Engineer: The target is a FeoA-like domain-containing ferrous iron transporter protein from Gammaproteobacteria: MNAQKEVTPLDRLDVGTQARIAEIHGDRAMARRLLSLGLRVGSEISVVQHRKRGVVVASAGTRVALGACIADKLLMQTIDNH

The starting antibody Fv, numbered sequentially along each chain, is: VH: EVKLLESGPGLVQPSQTLSLTCTVSGFSRKSYNDSWVRQPPGKGLEWIAAIYYDGEIDYNSALKSRLSINRDTSKSQVFLKMNSLQTEDTAIYFCTRDPFNSSPSYWGPGTMVTVSS VL: DIQMTQSPPSLSASLGDKVTITCQASQDLGFHLAWYQQKPGKAPRQLIRYISRLQLGTPSRFSGSGSGRDFSFSISNVASEDIASYYCLQDKDGMTFGAGTKLEIK

Folding the sequences together gives this model.
Amino acid sequence: MNAQKEVTPLDRLDVGTQARIAEIHGDRAMARRLLSLGLRVGSEISVVQHRKRGVVVASAGTRVALGACIADKLLMQTIDNH
Amino acid sequence: EVKLLESGPGLVQPSQTLSLTCTVSGFSRKSYNDSWVRQPPGKGLEWIAAIYYDGEIDYNSALKSRLSINRDTSKSQVFLKMNSLQTEDTAIYFCTRDPFNSSPSYWGPGTMVTVSS
Amino acid sequence: DIQMTQSPPSLSASLGDKVTITCQASQDLGFHLAWYQQKPGKAPRQLIRYISRLQLGTPSRFSGSGSGRDFSFSISNVASEDIASYYCLQDKDGMTFGAGTKLEIK
Repeated sequence: MNAQKEVTPLDRLDVGTQARIAEIHGDRAMARRLLSLGLRVGSEISVVQHRKRGVVVASAGTRVALGACIADKLLMQTIDNH
Repeated sequence: EVKLLESGPGLVQPSQTLSLTCTVSGFSRKSYNDSWVRQPPGKGLEWIAAIYYDGEIDYNSALKSRLSINRDTSKSQVFLKMNSLQTEDTAIYFCTRDPFNSSPSYWGPGTMVTVSS
Repeated sequence: DIQMTQSPPSLSASLGDKVTITCQASQDLGFHLAWYQQKPGKAPRQLIRYISRLQLGTPSRFSGSGSGRDFSFSISNVASEDIASYYCLQDKDGMTFGAGTKLEIK
């Protein structure tokens, strides 16, 4: 287990970053809401765009717009891709 | 080993402009945020300004009209200017850096600035 | 602007005690909450980031918790080297430190 792997909230990742959801900070309603968008702990995403009120990510071939109040509750682990 | 070191004038007079320089060594990451934080004697910490990895700048709203933050990435230096100094600006001034686009994780030892007639 | 209300402003503890410091934000912070220790005459040191994640070198007797607007920082088994001031910091929108808590050992 890699206890010191770097993590960053989704709202702080650069455009083009590929990452995996490591932690969702919220209640079951938040987790259910994200699941309805195809997002759960372990989901891989890439950051497509920042907007003033959130982040657009690509997940499983689909683009999903997440508001700022959701993006700041997703802790992401960066994926090394070459 | 990462080291941050602030340098400044020590003593300045009211109405003058404060100029501070932070020099960073031993830091190898390409992407980072820099901030300035001050602490009046016997008081708490107050964030002043940040310059982010992408060049975006953010200022403490109460001080914004008097502040300018800049950096020279080729020399690994961060600069703070503060106009119209008053005695209430007397504080230790710290520079900080964070490699994770988050809160400050590396700190200099601070430099004392005294604003006195 | 986001306000941070930290309490208590000072704390006196015996060696081996558990102490708890709280911070309340004026807005939901998501993960954007950190805790700092400042020993007398020294620069602050980040102990905890993202509410509860201990930074490298932070002893496991330190912990953080909370969500939304309400956050707690605890030291179990307080030791003499824990004499310091402690600050919360929000970095969701700009940065705001709490007013600080001075810990003394009696």

What does the site look like?

Analyst: It spans target helix residues D11, R12, D72 and K73, strand residues V7, T8, P9, E23, L74 and L75, and loop residues E6, D14 and H25. Every structure and change in binding here is computed, not measured.

Engineer: Do VH Y53G and VL Y50N undermine what the starting design does well?

Analyst: Yes, severely, in the prediction. VH Y53 in CDR-H2 packs against and hydrogen-bonds to target D14. VL Y50 in CDR-L2 covers target V7, P9 and L75 and bonds to the V7 backbone. Without both rings, no reliable pose emerges, and either loss could be responsible.

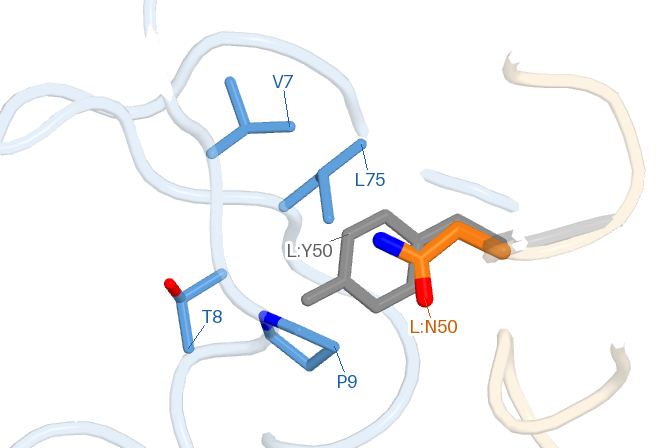
VL Y50N is overlaid on the earlier pose near target V7, P9 and L75, with the old side chain gray, the new orange and the target blue. Throughout, dashed lines are the polar contacts of just the one model drawn; only those that persist from model to model count as bonds in the text.

Engineer: Where does VL D91P land relative to the start?

Analyst: On par, as modelled. This CDR-L3 position loses its salt bridge to target R12 but keeps its backbone hydrogen bond, suggesting the charge is dispensable. The start remains the working design.

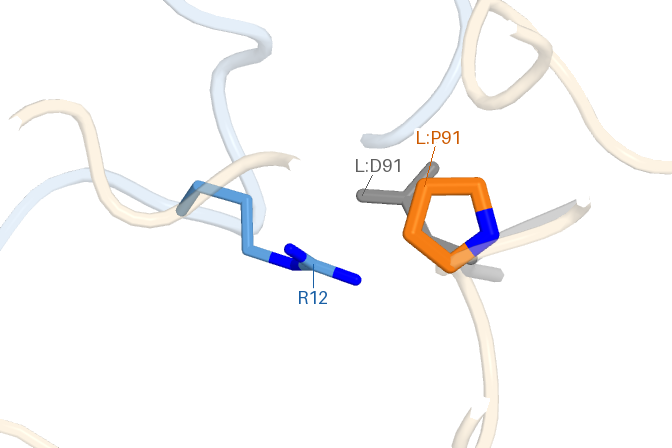
VL D91P is shown with target R12.

Engineer: Would VH S31K with VL K92S tighten or loosen the grip?

Analyst: Tighten it, by prediction, so both carry forward. In CDR-H1, lysine bridges to target D14 where serine had no steady contact. VL 92 gives up its target D72 salt bridge and R12 backbone bond, and VL Y50 loses its bond to target V7. The new charge pair may outweigh these losses, though neither edit is isolated.

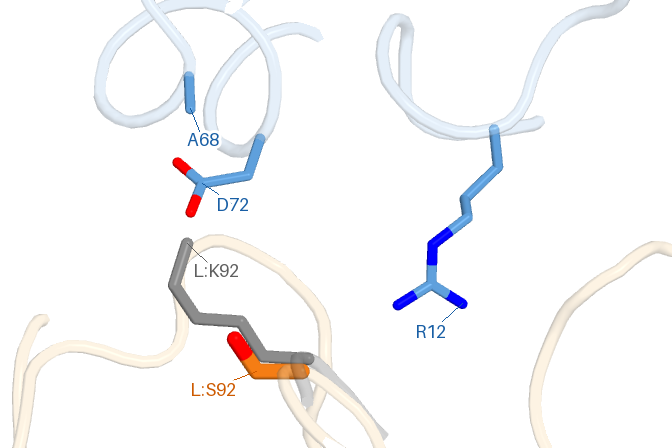
VL K92S is shown with target R12, A68 and D72.

Engineer: How do VL I51L, D91Y and S92R alter recognition?

Analyst: Predicted recognition worsens sharply, with no dependable pose. Beforehand, VL I51 rests on target H25, while VL D91 holds target R12 and VL S92 grazes it. Two bulky newcomers might crowd that arginine.

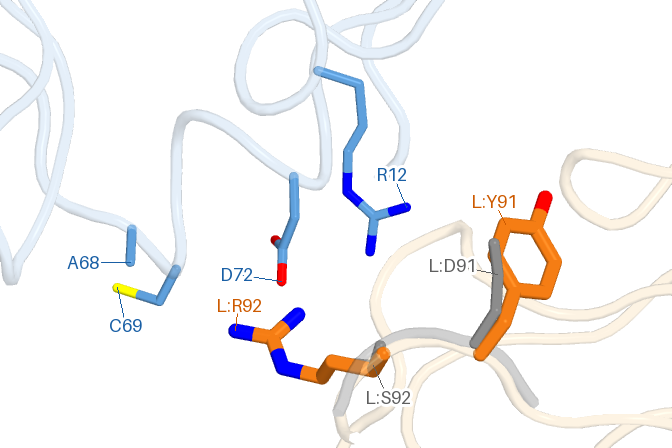
VL D91Y and S92R are overlaid on the earlier pose near target R12 and D72.

Engineer: Do VL F31G and L54V undercut the working design?

Analyst: Yes, heavily, and the prediction settles on no clear pose. VL F31 in CDR-L1 packs against target E23, H25, K73, L74 and L75, whereas VL L54 only brushes target Q4. Stripping away the ring is the likelier cause.

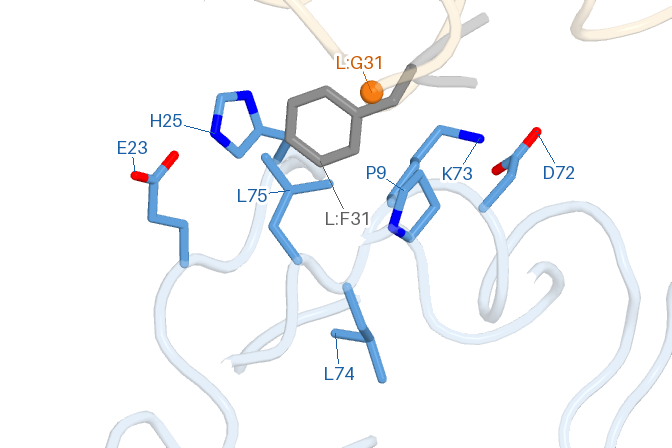
VL F31G is shown with target E23, H25, K73, L74 and L75.

Engineer: Where do VH K31R, VH N101K and VL F31I together place the design?

Analyst: Above the working design in predicted binding, and all three stay. VH R31 keeps the target D14 bridge, and VH K101 in CDR-H3 keeps the packing and backbone bond to target R12. VL I31 covers target P9, H25 and L75, retaining the backbone bond to D72. VL S92 gains a backbone bond to target R12, while VL I51, G66 and S67 release target H25. No single edit can take the credit.

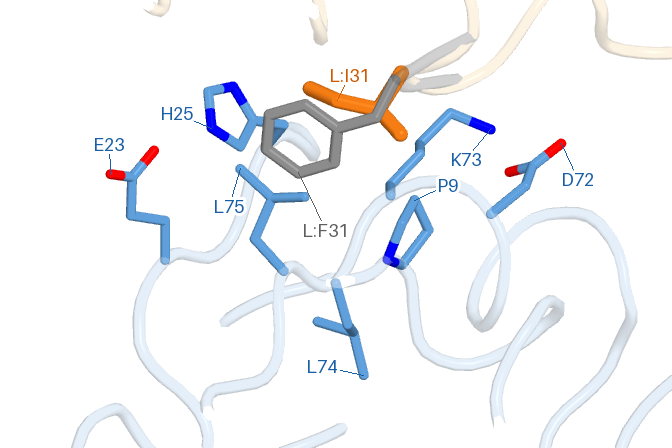
VL F31I is shown with target P9, H25, D72 and L75.

Engineer: Would VL S92W strengthen or weaken the hold?

Analyst: Weaken it, the prediction says. Tryptophan keeps the backbone bond to target R12 and adds packing and hydrogen bonds with target D72 and R53, while VL D93 bridges to that same R53. These added contacts don't explain the decline.

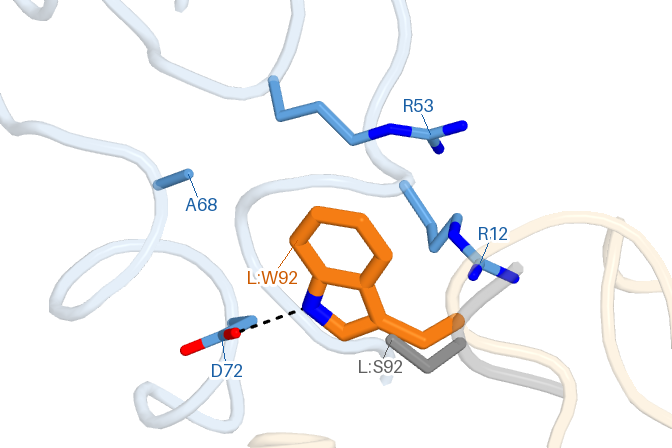
VL S92W is shown with target R12, R53 and D72.

Engineer: What do VH F100W and VL Y50N do to recognition?

Analyst: It deteriorates greatly in the model. VH 100 in CDR-H3 still lies against target E6, but VL N50 loses target V7, keeping only P9 and L75. A small polar amide probably covers this hydrophobic patch poorly, though the tryptophan may contribute.

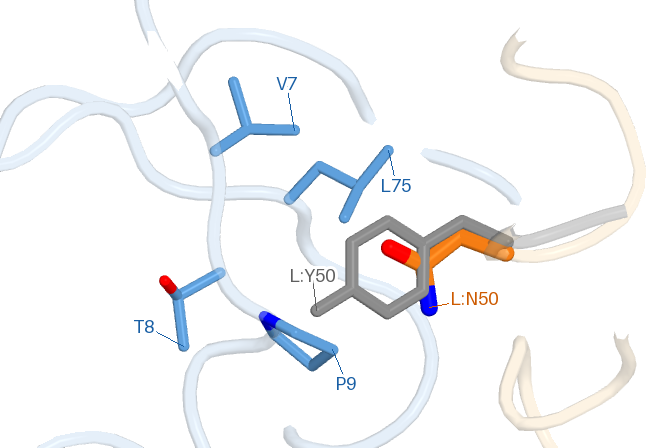
VL Y50N is shown with target V7, P9 and L75.

Engineer: Does VL G30N compromise what already works?

Analyst: Yes, predicted binding falls steeply and the pose becomes uncertain. This CDR-L1 glycine only skims target D72 and K73. A side chain may not fit, or the loop may need glycine's backbone freedom.

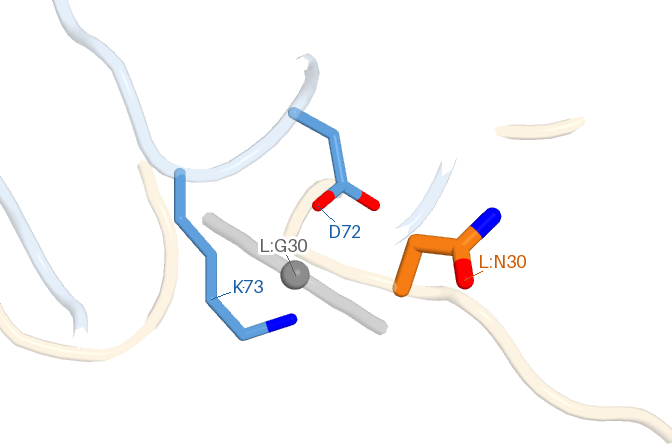
VL G30N is shown with target D72 and K73.

Engineer: Where does VL I31S land?

Analyst: About level in the prediction, so isoleucine stays. Serine trades packing for hydrogen bonds to target H25 and the D72 backbone. VL I51 also regains target H25, and VL R53 bonds to the target K5 backbone. These gains plausibly offset the lost packing.

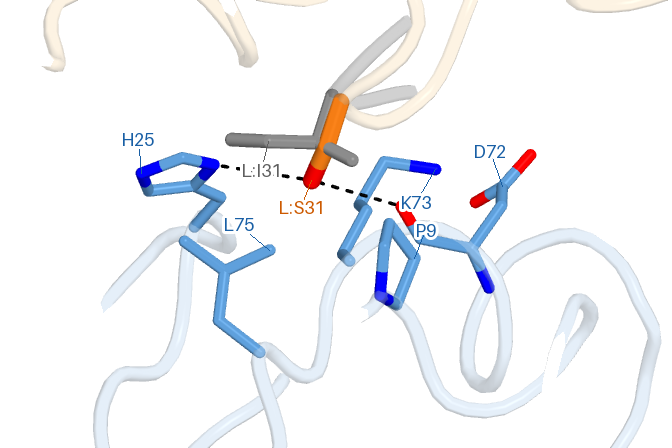
VL I31S is shown with target P9, H25, D72 and L75.

Engineer: Would VH Y53R, VL H32R and VL D91S tighten or loosen the grip?

Analyst: Loosen it drastically, as computed, leaving no trustworthy pose. VL H32 in CDR-L1 normally packs against target P9 and R12 and hydrogen-bonds to D11. Arginine there, with VL D91's charge gone, could repel target R12, but losing the VH Y53 ring at target D14 may also matter.

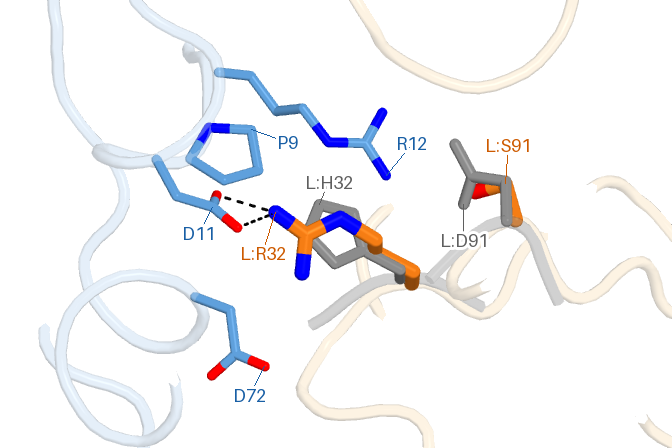
VL H32R and D91S are shown with target P9, D11 and R12.

Engineer: How do VH R29H, VL L29Q and VL S92I affect recognition?

Analyst: It is predicted to suffer greatly. VH 29 in CDR-H1 loses its salt bridge to target E6, VL 29 loses a faint touch on target D72, and VL 92 swaps its target R12 backbone bond for packing against D72. Glutamine might also unsettle CDR-L1.

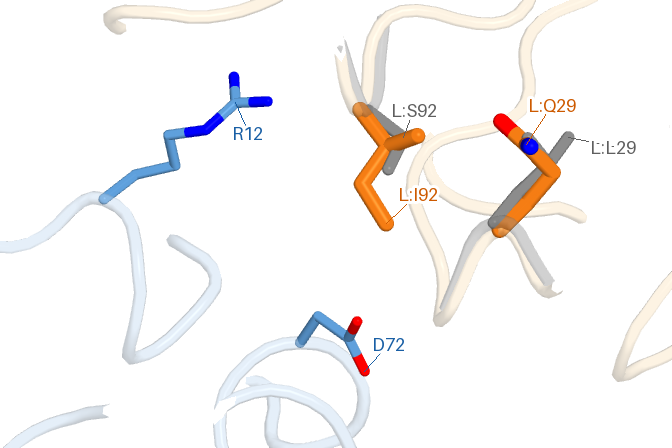
VL S92I and L29Q are shown with target R12 and D72.

Engineer: Does VL H32E undermine the working design?

Analyst: Yes, profoundly, with no convincing pose predicted. Glutamate might seem to suit target R12, but it removes the ring against target P9 and R12 and brings negative charge toward D11. Histidine's shape and hydrogen bonding appear important.

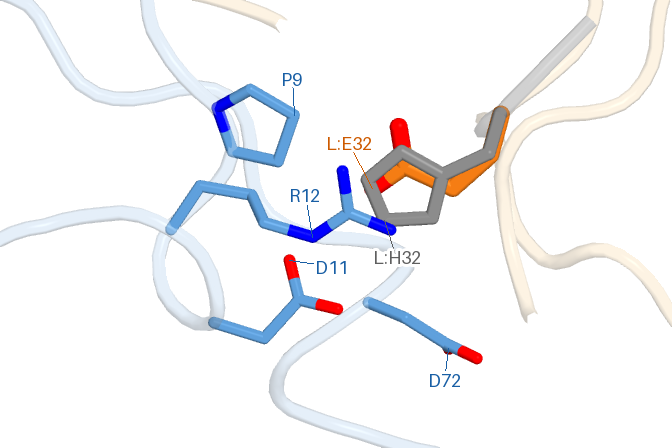
VL H32E is overlaid on the earlier pose near target P9, D11 and R12.

Engineer: Where does the design with VH R31S, VH S102R and VL Y50R fall?

Analyst: Far below in predicted binding, without a well-defined pose. It removes the bridge to target D14, replaces a serine grazing target R12 with a like charge, and puts charge on the target's V7, P9 and L75 patch. Any of these could hurt.

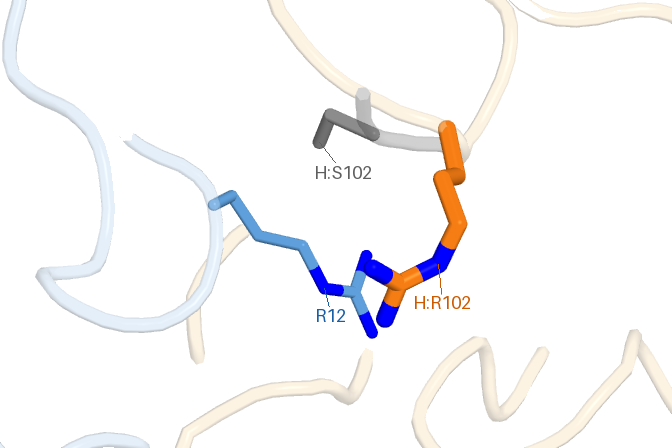
VH S102R is overlaid on the earlier pose near target R12.

Engineer: Would VL I31L firm up or relax the grip?

Analyst: Firm it up, in the model, and leucine joins the working design. It keeps isoleucine's contacts and adds packing against target D72 and K73, while VL R53 settles onto target L75. Branching farther from the backbone seems to fit this surface better.

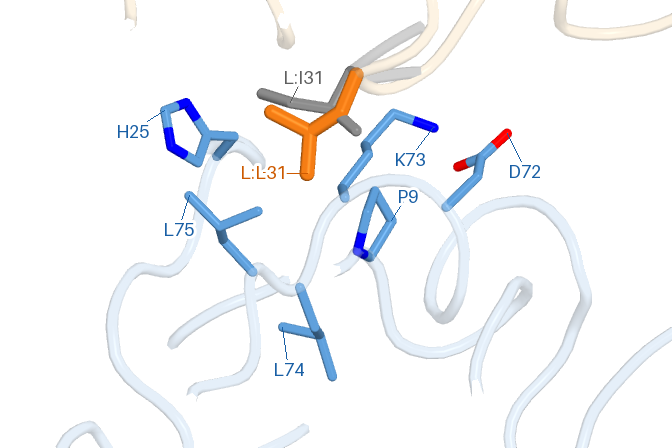
VL I31L is shown with target P9, H25, D72, K73 and L75.

Engineer: How do VL Y50M and S92Q change recognition?

Analyst: Modelled recognition worsens. Methionine keeps target V7 and P9 but misses L75, and glutamine exchanges the backbone bond to target R12 for a hydrogen bond to D72. Either loss could account for it.

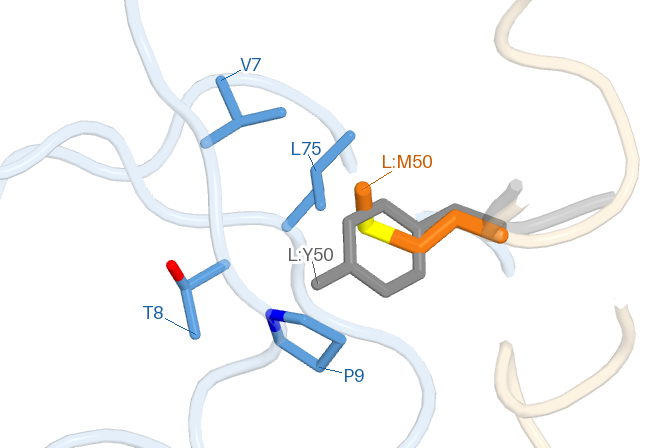
VL Y50M is shown with target V7, P9 and L75.

Engineer: Does VH F100L erode what works?

Analyst: No, it is predicted to keep pace. Leucine packs against target E6 as phenylalanine does, so a ring seems unnecessary. Phenylalanine stays.

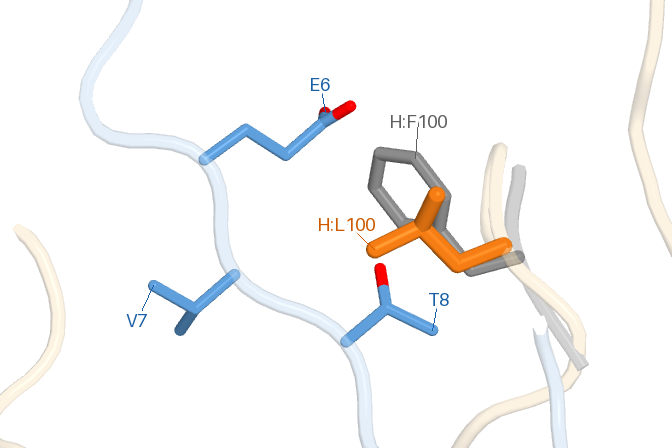
VH F100L is shown with target E6, V7 and T8.

Engineer: Where does VH R29H land on its own?

Analyst: On par in the prediction, despite losing the target E6 salt bridge, so arginine stays. That points to VL L29Q or S92I as the likelier cause of the earlier drop.

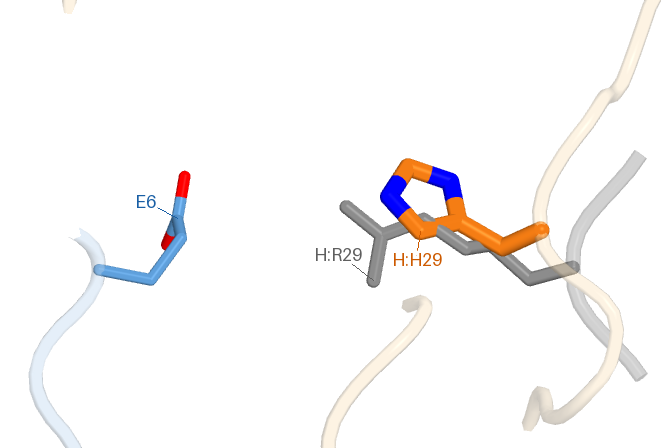
VH R29H is shown with target E6.

Engineer: Which design comes out best?

Analyst: The one carrying VH S31R, VH N101K, VL F31L and VL K92S, with a confidently modelled interface and far better predicted binding than the start: VH: EVKLLESGPGLVQPSQTLSLTCTVSGFSRKRYNDSWVRQPPGKGLEWIAAIYYDGEIDYNSALKSRLSINRDTSKSQVFLKMNSLQTEDTAIYFCTRDPFKSSPSYWGPGTMVTVSS VL: DIQMTQSPPSLSASLGDKVTITCQASQDLGLHLAWYQQKPGKAPRQLIRYISRLQLGTPSRFSGSGSGRDFSFSISNVASEDIASYYCLQDSDGMTFGAGTKLEIK

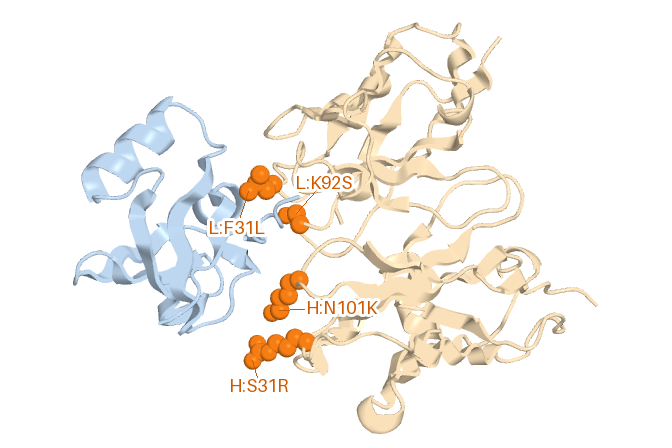
The final complex shows the target in pale blue, the binder in pale orange and the changed side chains as orange spheres.

Engineer: What does this target want from a binder?

Analyst: The predictions favor covering the target's V7, P9 and L75 patch with tyrosine at VL 50 and leucine at VL 31, which also bonds to the target D72 backbone. They favor histidine at VL 32 beside target D11 and R12, glycine at VL 30, and small serine at VL 92. Target R12 is held by backbone bonds from VL 91, VL 92 and VH 101. At target D14, they favor a positive VH 31 alongside VH Y53, although that evidence, like that for VL Y50, comes from combined edits.

The salt bridges from VH R29 and VL D91 each look expendable, and VH 100 accepts leucine. The changes to avoid are charge at VL 32, bulk at VL 30 or 92, and probably losing the ring at VL 50 or the whole side chain at VL 31.